Interviewer: A tyrosine in a helix marks the site on this target, a non-specific lipid-transfer protein from Malvaceae. The binder is a nanobody, numbered sequentially along its chain.

The target is MGLSWYLGVVGLVVLVSTASSVHGMTCQQALTELSPCGPFLRDMAPSPAAPCCTAVSDVNAAASTTQARRDLCECFEKNASAYGVKPEKAKLLPGLCGVTVPVPIDPTVNCKTIK

The starting design is QVQLVESGGGPVEAGGSLRLSCAASGRNVGYLDIAWFRQAPGKEREFLSVLISDSGSTSIADSVKGRFTMSRDPAKITVYLQMNGLKPEDTAVYYCAAYFLFPLNPALAAKGALDWGQGTQVTVSS

How do they meet?

Designer: The binder's CDR3 lies against that tyrosine, Tyr83, and the target's Leu31, Leu34 and Leu41. CDR1 covers Ser35 and Pro36 and forms salt bridges with Glu33 and Arg42, while CDR2 reaches Pro39 and Met44. All structures and outcomes here are predictions, so experiments could disagree.

Interviewer: The first trial mutates the binder's Asn28 to His, in CDR1. What happens?

Designer: The modelled interaction is about as strong as before. His28 keeps the contact with the target's Pro36 and adds Glu33. Elsewhere the binder gains a salt bridge from Asp54 to Arg42, but its Leu114 loses packing against Gln28 and Thr32. The starting design remains the running best.

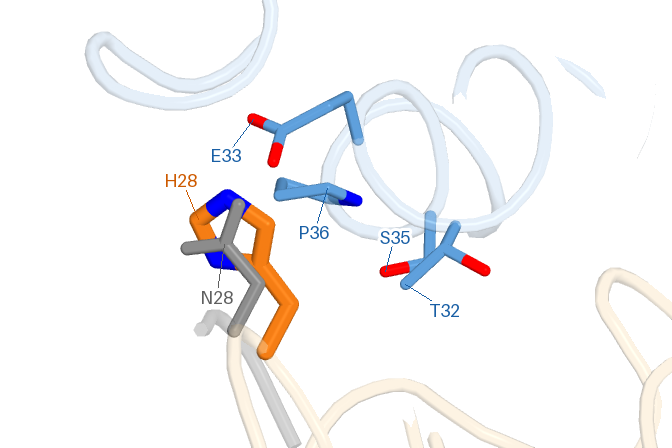
Asn28 to His near the target's Glu33 and Pro36, with the old side chain gray, the new one orange and target residues blue. These views use one predicted model apiece and draw its polar contacts as dashes; the discussion ignores those that don't recur across predictions.

Interviewer: What about Leu101 to Gly with Asp115 to His, both in CDR3?

Designer: This is a better predicted binder, and it becomes the running best. Leu101 rests on the target's Gly38, Arg42 and Tyr83, whereas glycine only grazes the latter two. The pose shifts, and the binder's Phe100 picks up Gly38 and Tyr83. His115 packs against the target's Gln28 and Thr32 and hydrogen-bonds to Thr32, where aspartate only brushes Gln28. This trial cannot divide the credit.

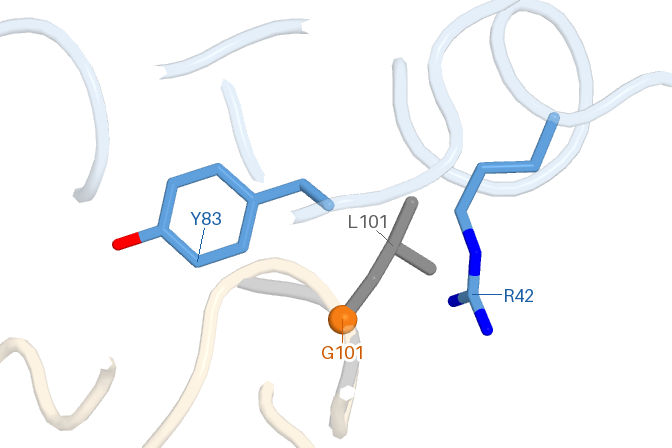
Leu101 to Gly beside the target's Arg42 and Tyr83, with the old binder laid onto the new pose.

Interviewer: And Asn28 to His on this new background?

Designer: It is about level by the score. Histidine again adds the target's Glu33 to Pro36, while the binder's His115 loses its packing on Thr32. Asn28 stays.

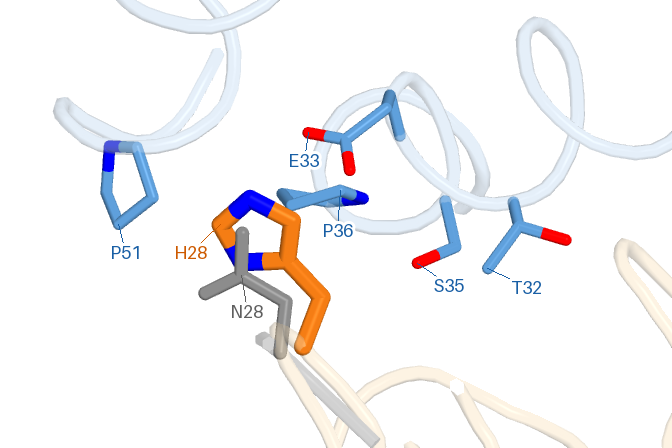
Asn28 to His with the target's Thr32, Glu33, Ser35, Pro36 and Pro51.

Interviewer: What does Leu114 to Lys do in CDR3?

Designer: The design is far less likely to bind, by the model. Leu114 packs against the target's Leu31 and makes a backbone hydrogen bond to Gln28. With lysine there is no reliable pose, perhaps because a charge suits that greasy contact badly. Leucine is kept.

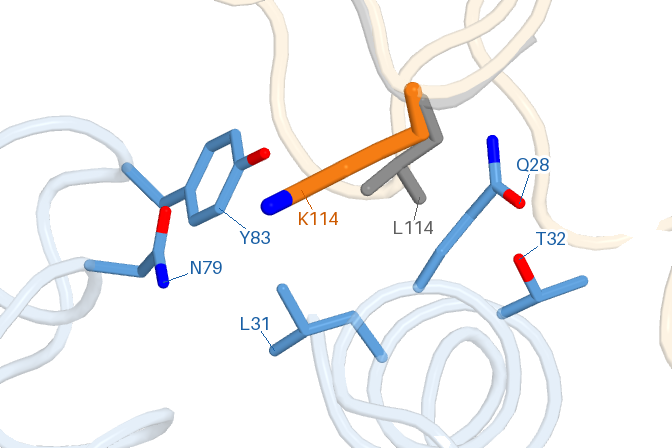
Leu114 to Lys, laid onto the earlier pose, near the target's Gln28, Leu31 and Thr32.

Interviewer: Suppose His115 to Asp restores the original residue there.

Designer: The modelled interaction gets much weaker, and the binder cannot be placed with confidence. This isolates one of the paired mutations: with Gly101 present, His115 matters, probably through its packing on the target's Gln28 and Thr32 and its hydrogen bond. Histidine stays.

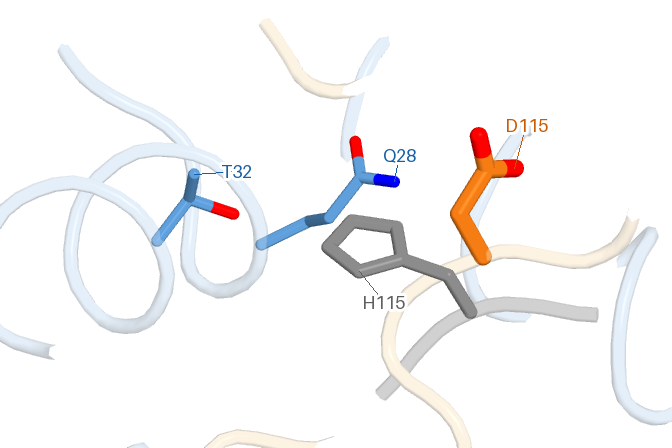
His115 to Asp beside the target's Gln28 and Thr32.

Interviewer: How do Leu32 to Val and Asp33 to Glu fare in CDR1?

Designer: They make a far poorer predicted binder and are dropped. In the running best, Leu32 touches the target's Ser35 and Asp33 pairs with Arg42. The variant has no dependable pose. Both mutations preserve chemistry but alter reach, and either could be responsible.

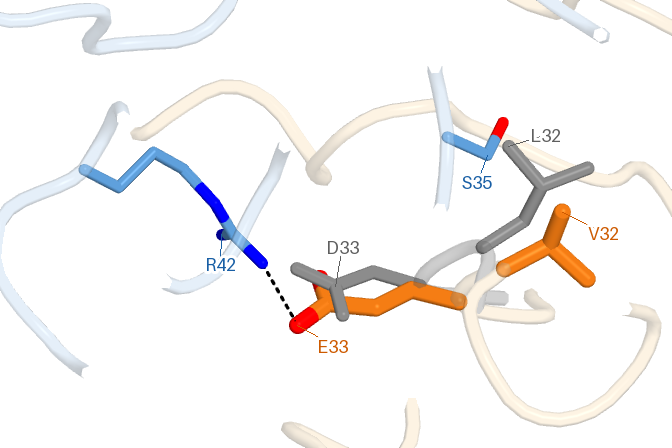
Leu32 to Val and Asp33 to Glu with the target's Ser35 and Arg42.

Interviewer: What comes of Pro103 to Asn, in CDR3?

Designer: It is superior by the score and carries forward. Both residues only skim the target's Ala82, so the contacts do not explain the gain. Removing proline frees a backbone NH and may let the loop settle differently.

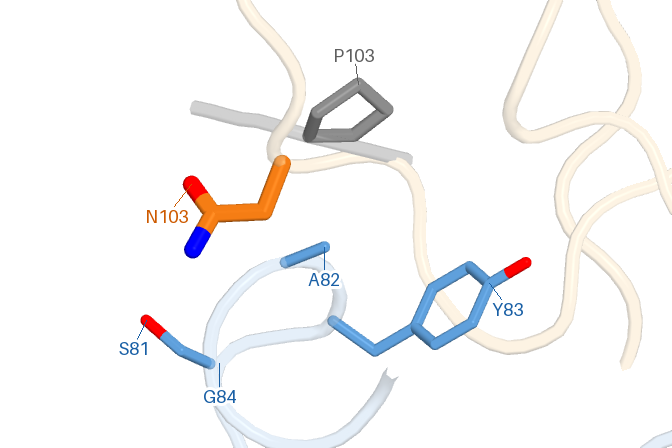
Pro103 to Asn alongside the target's Ser81, Ala82, Tyr83 and Gly84.

Interviewer: Now take Asn103 to Pro together with Leu114 to Ile.

Designer: That pair is far inferior by the score, so neither is kept. Pro103 still just brushes the target's Ala82. Ile114 retains the backbone bond to Gln28 and the Leu31 contact, and even adds Thr32. The contacts leave the drop unexplained, and although the pair undoes the previous gain, isoleucine's share is unknown.

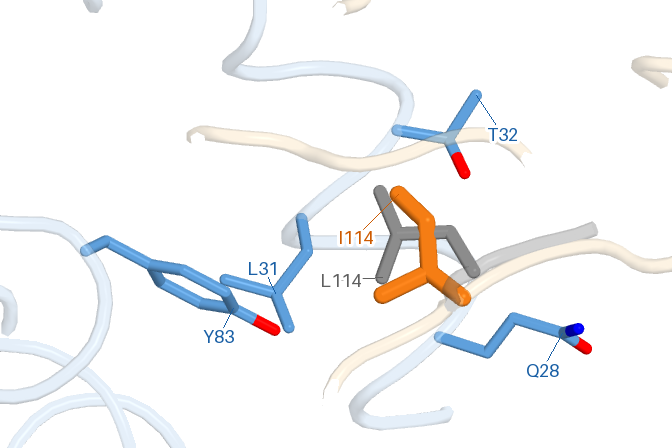
Leu114 to Ile among the target's Gln28, Leu31, Thr32 and Tyr83.

Interviewer: And Tyr31 to Val in CDR1, with Gly101 to Leu?

Designer: By the model, binding becomes much less likely, and the running best stands. Tyr31 lies on the target's Ser35 and Pro36, while Gly101 sits lightly by Arg42, Ala82 and Tyr83. The variant yields no trustworthy pose. Losing the ring or crowding the loop could each account for that.

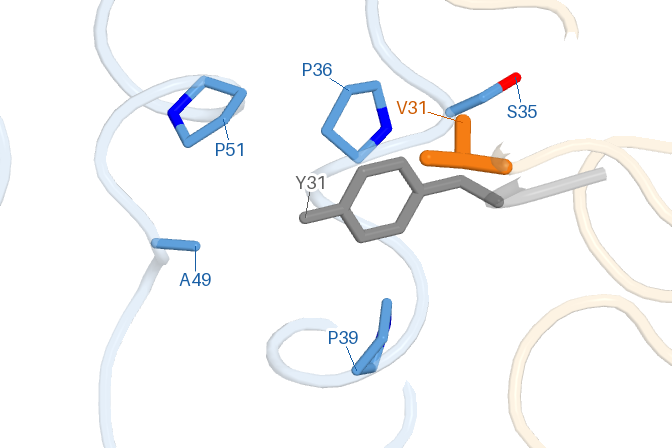
Tyr31 to Val near the target's Ser35, Pro36 and Pro39.

Interviewer: What about Tyr31 to Met alone?

Designer: The modelled interaction gets far weaker, with no convincing pose, so tyrosine stays. Methionine is hydrophobic but flexible. I infer that the target's Ser35 and Pro36 favor a flat ring, since aromatics stack well against proline.

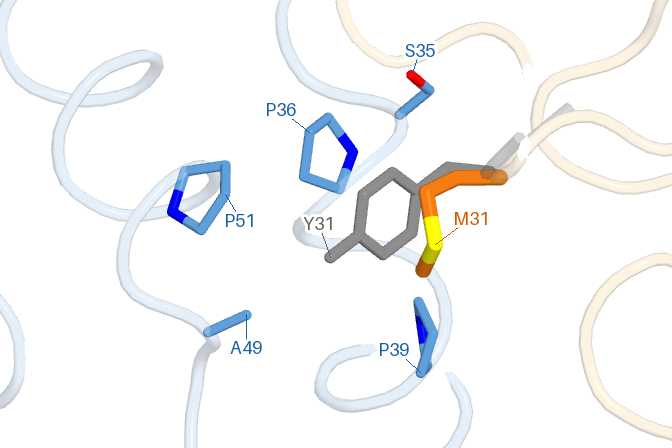
Tyr31 to Met, laid onto the earlier pose, near the target's Ser35, Pro36 and Pro39.

Interviewer: How does Tyr31 to Ile do with Phe100 to Trp in CDR3?

Designer: It is a much poorer predicted binder, and both mutations are discarded. Phe100 nestles among the target's Leu31, Leu34, Ser35, Gly38 and Tyr83, with a backbone hydrogen bond to Arg42. The variant's placement is uncertain. Tryptophan may be too bulky, but losing Tyr31 could suffice.

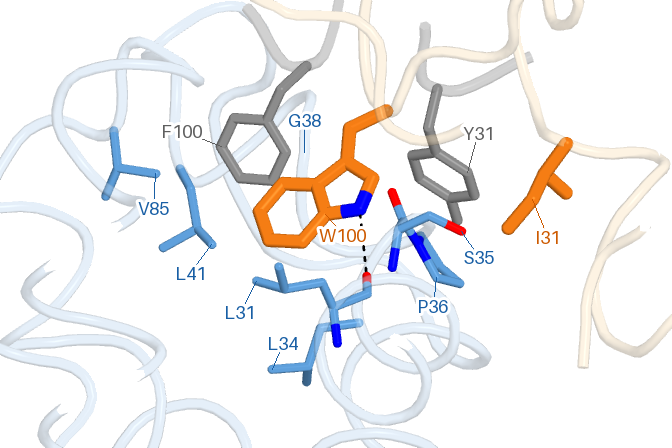
Phe100 to Trp and Tyr31 to Ile with target residues including Leu31, Leu34, Ser35 and Pro36.

Interviewer: What follows from Gly112 to Tyr, also in CDR3?

Designer: The modelled interaction gets stronger, giving a new running best. The backbone hydrogen bond to the target's Tyr83 survives, and the ring adds packing on Ala82, plausibly covering surface that glycine leaves bare. Elsewhere, the binder's Asp33 regains its salt bridge with Arg42 and Asp54 contacts Met44. Phe100 reaches Leu41 but gives up its backbone bond to Arg42.

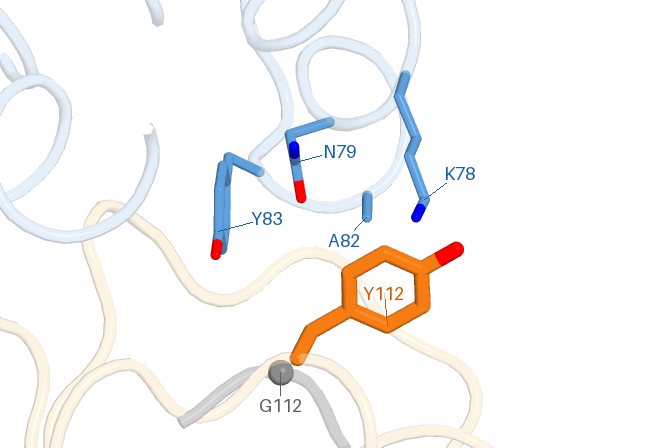
Gly112 to Tyr beside the target's Lys78, Asn79, Ala82 and Tyr83.

Interviewer: And Tyr31 to Gln?

Designer: By the score it is far inferior, and tyrosine remains. The ring now spans the target's Ser35, Pro36 and Pro39, while glutamine gives no credible pose. A flexible polar chain apparently cannot replace it either.

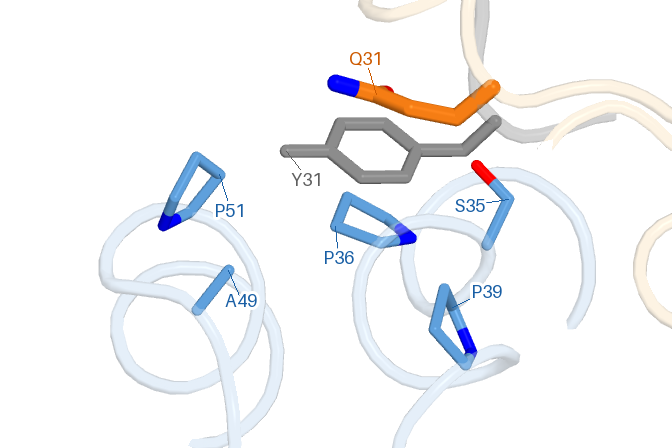
Tyr31 to Gln, laid onto the earlier pose, near the target's Ser35, Pro36 and Pro39.

Interviewer: What about Asp54 to Glu in CDR2, with Leu104 to Val in CDR3?

Designer: This design is more likely to bind, by the model, and both mutations carry forward. Glu54 keeps the target's Met44 and extends to Pro39, while Val104 touches Ala82 as leucine does. The extra reach may help, but neither mutation is tried alone.

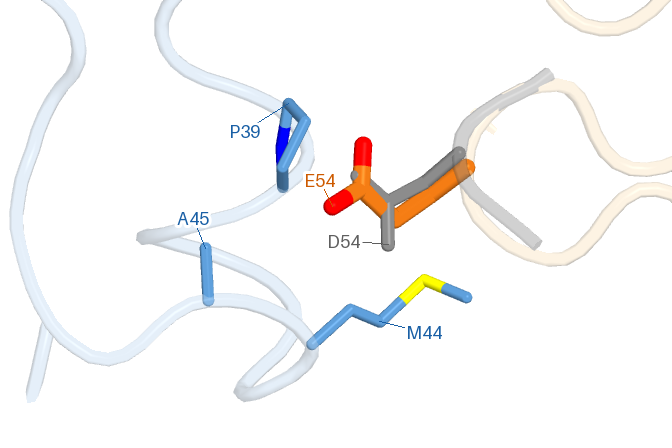
Asp54 to Glu near the target's Pro39, Met44 and Ala45.

Interviewer: How does Gly101 to Val fare?

Designer: The modelled interaction gets much weaker, so glycine stays. Valine packs against the target's Arg42 and Tyr83, which glycine only grazes, and the binder's Arg27 gains a salt bridge with Asp58. But the binder loses the Asp33 bridge to Arg42, the Tyr31 contact with Pro39 and the Asn103 hydrogen bond to Ser81's backbone. Filling this space seems to displace the neighbors.

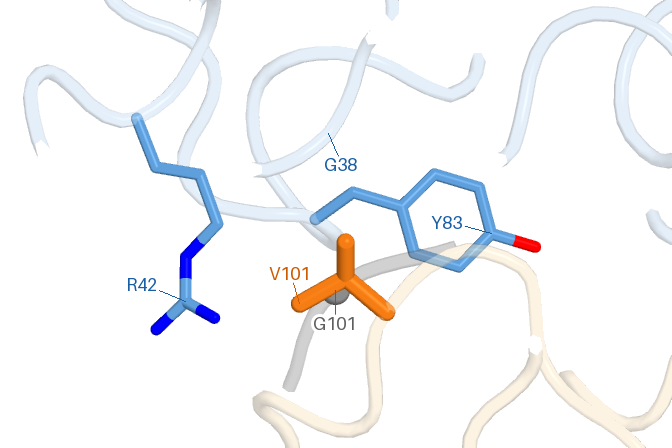
Gly101 to Val beside the target's Gly38, Arg42 and Tyr83.

Interviewer: Which design is best overall?

Designer: The one carrying Glu54, Gly101, Asn103, Val104, Tyr112 and His115. It is a far better predicted binder than the start, with a confidently modelled interface.

Its sequence is QVQLVESGGGPVEAGGSLRLSCAASGRNVGYLDIAWFRQAPGKEREFLSVLISESGSTSIADSVKGRFTMSRDPAKITVYLQMNGLKPEDTAVYYCAAYFGFNVNPALAAKYALHWGQGTQVTVSS

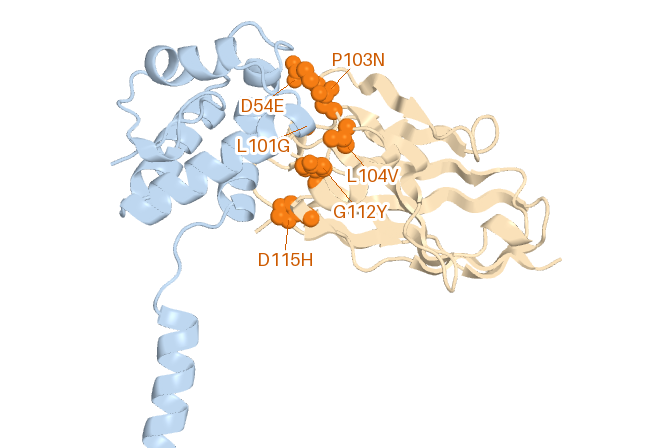
The whole final complex, with the target pale blue, the binder pale orange and side chains that differ from the start as orange spheres.

Interviewer: So what does this target want from a binder?

Designer: The predictions favor two aromatic anchors: the binder's Phe100 among the target's Leu31, Leu34, Leu41 and Tyr83, and its Tyr31 across Ser35, Pro36 and Pro39. They favor hydrophobic Leu114 against Leu31, His115 bonding to Thr32, and Asn103 and Tyr112 along the target's stretch from Ser81 to Gly84. Around the edge, the binder's Arg27 and Asp33 pair with Glu33 and Arg42, and Glu54 lies by Pro39 and Met44.

On the binder, the predictions argue against replacing the ring at 31, adding bulk at 101, or putting lysine at 114, aspartate at 115 or proline at 103. A mutation that gains local contacts can still cost more elsewhere.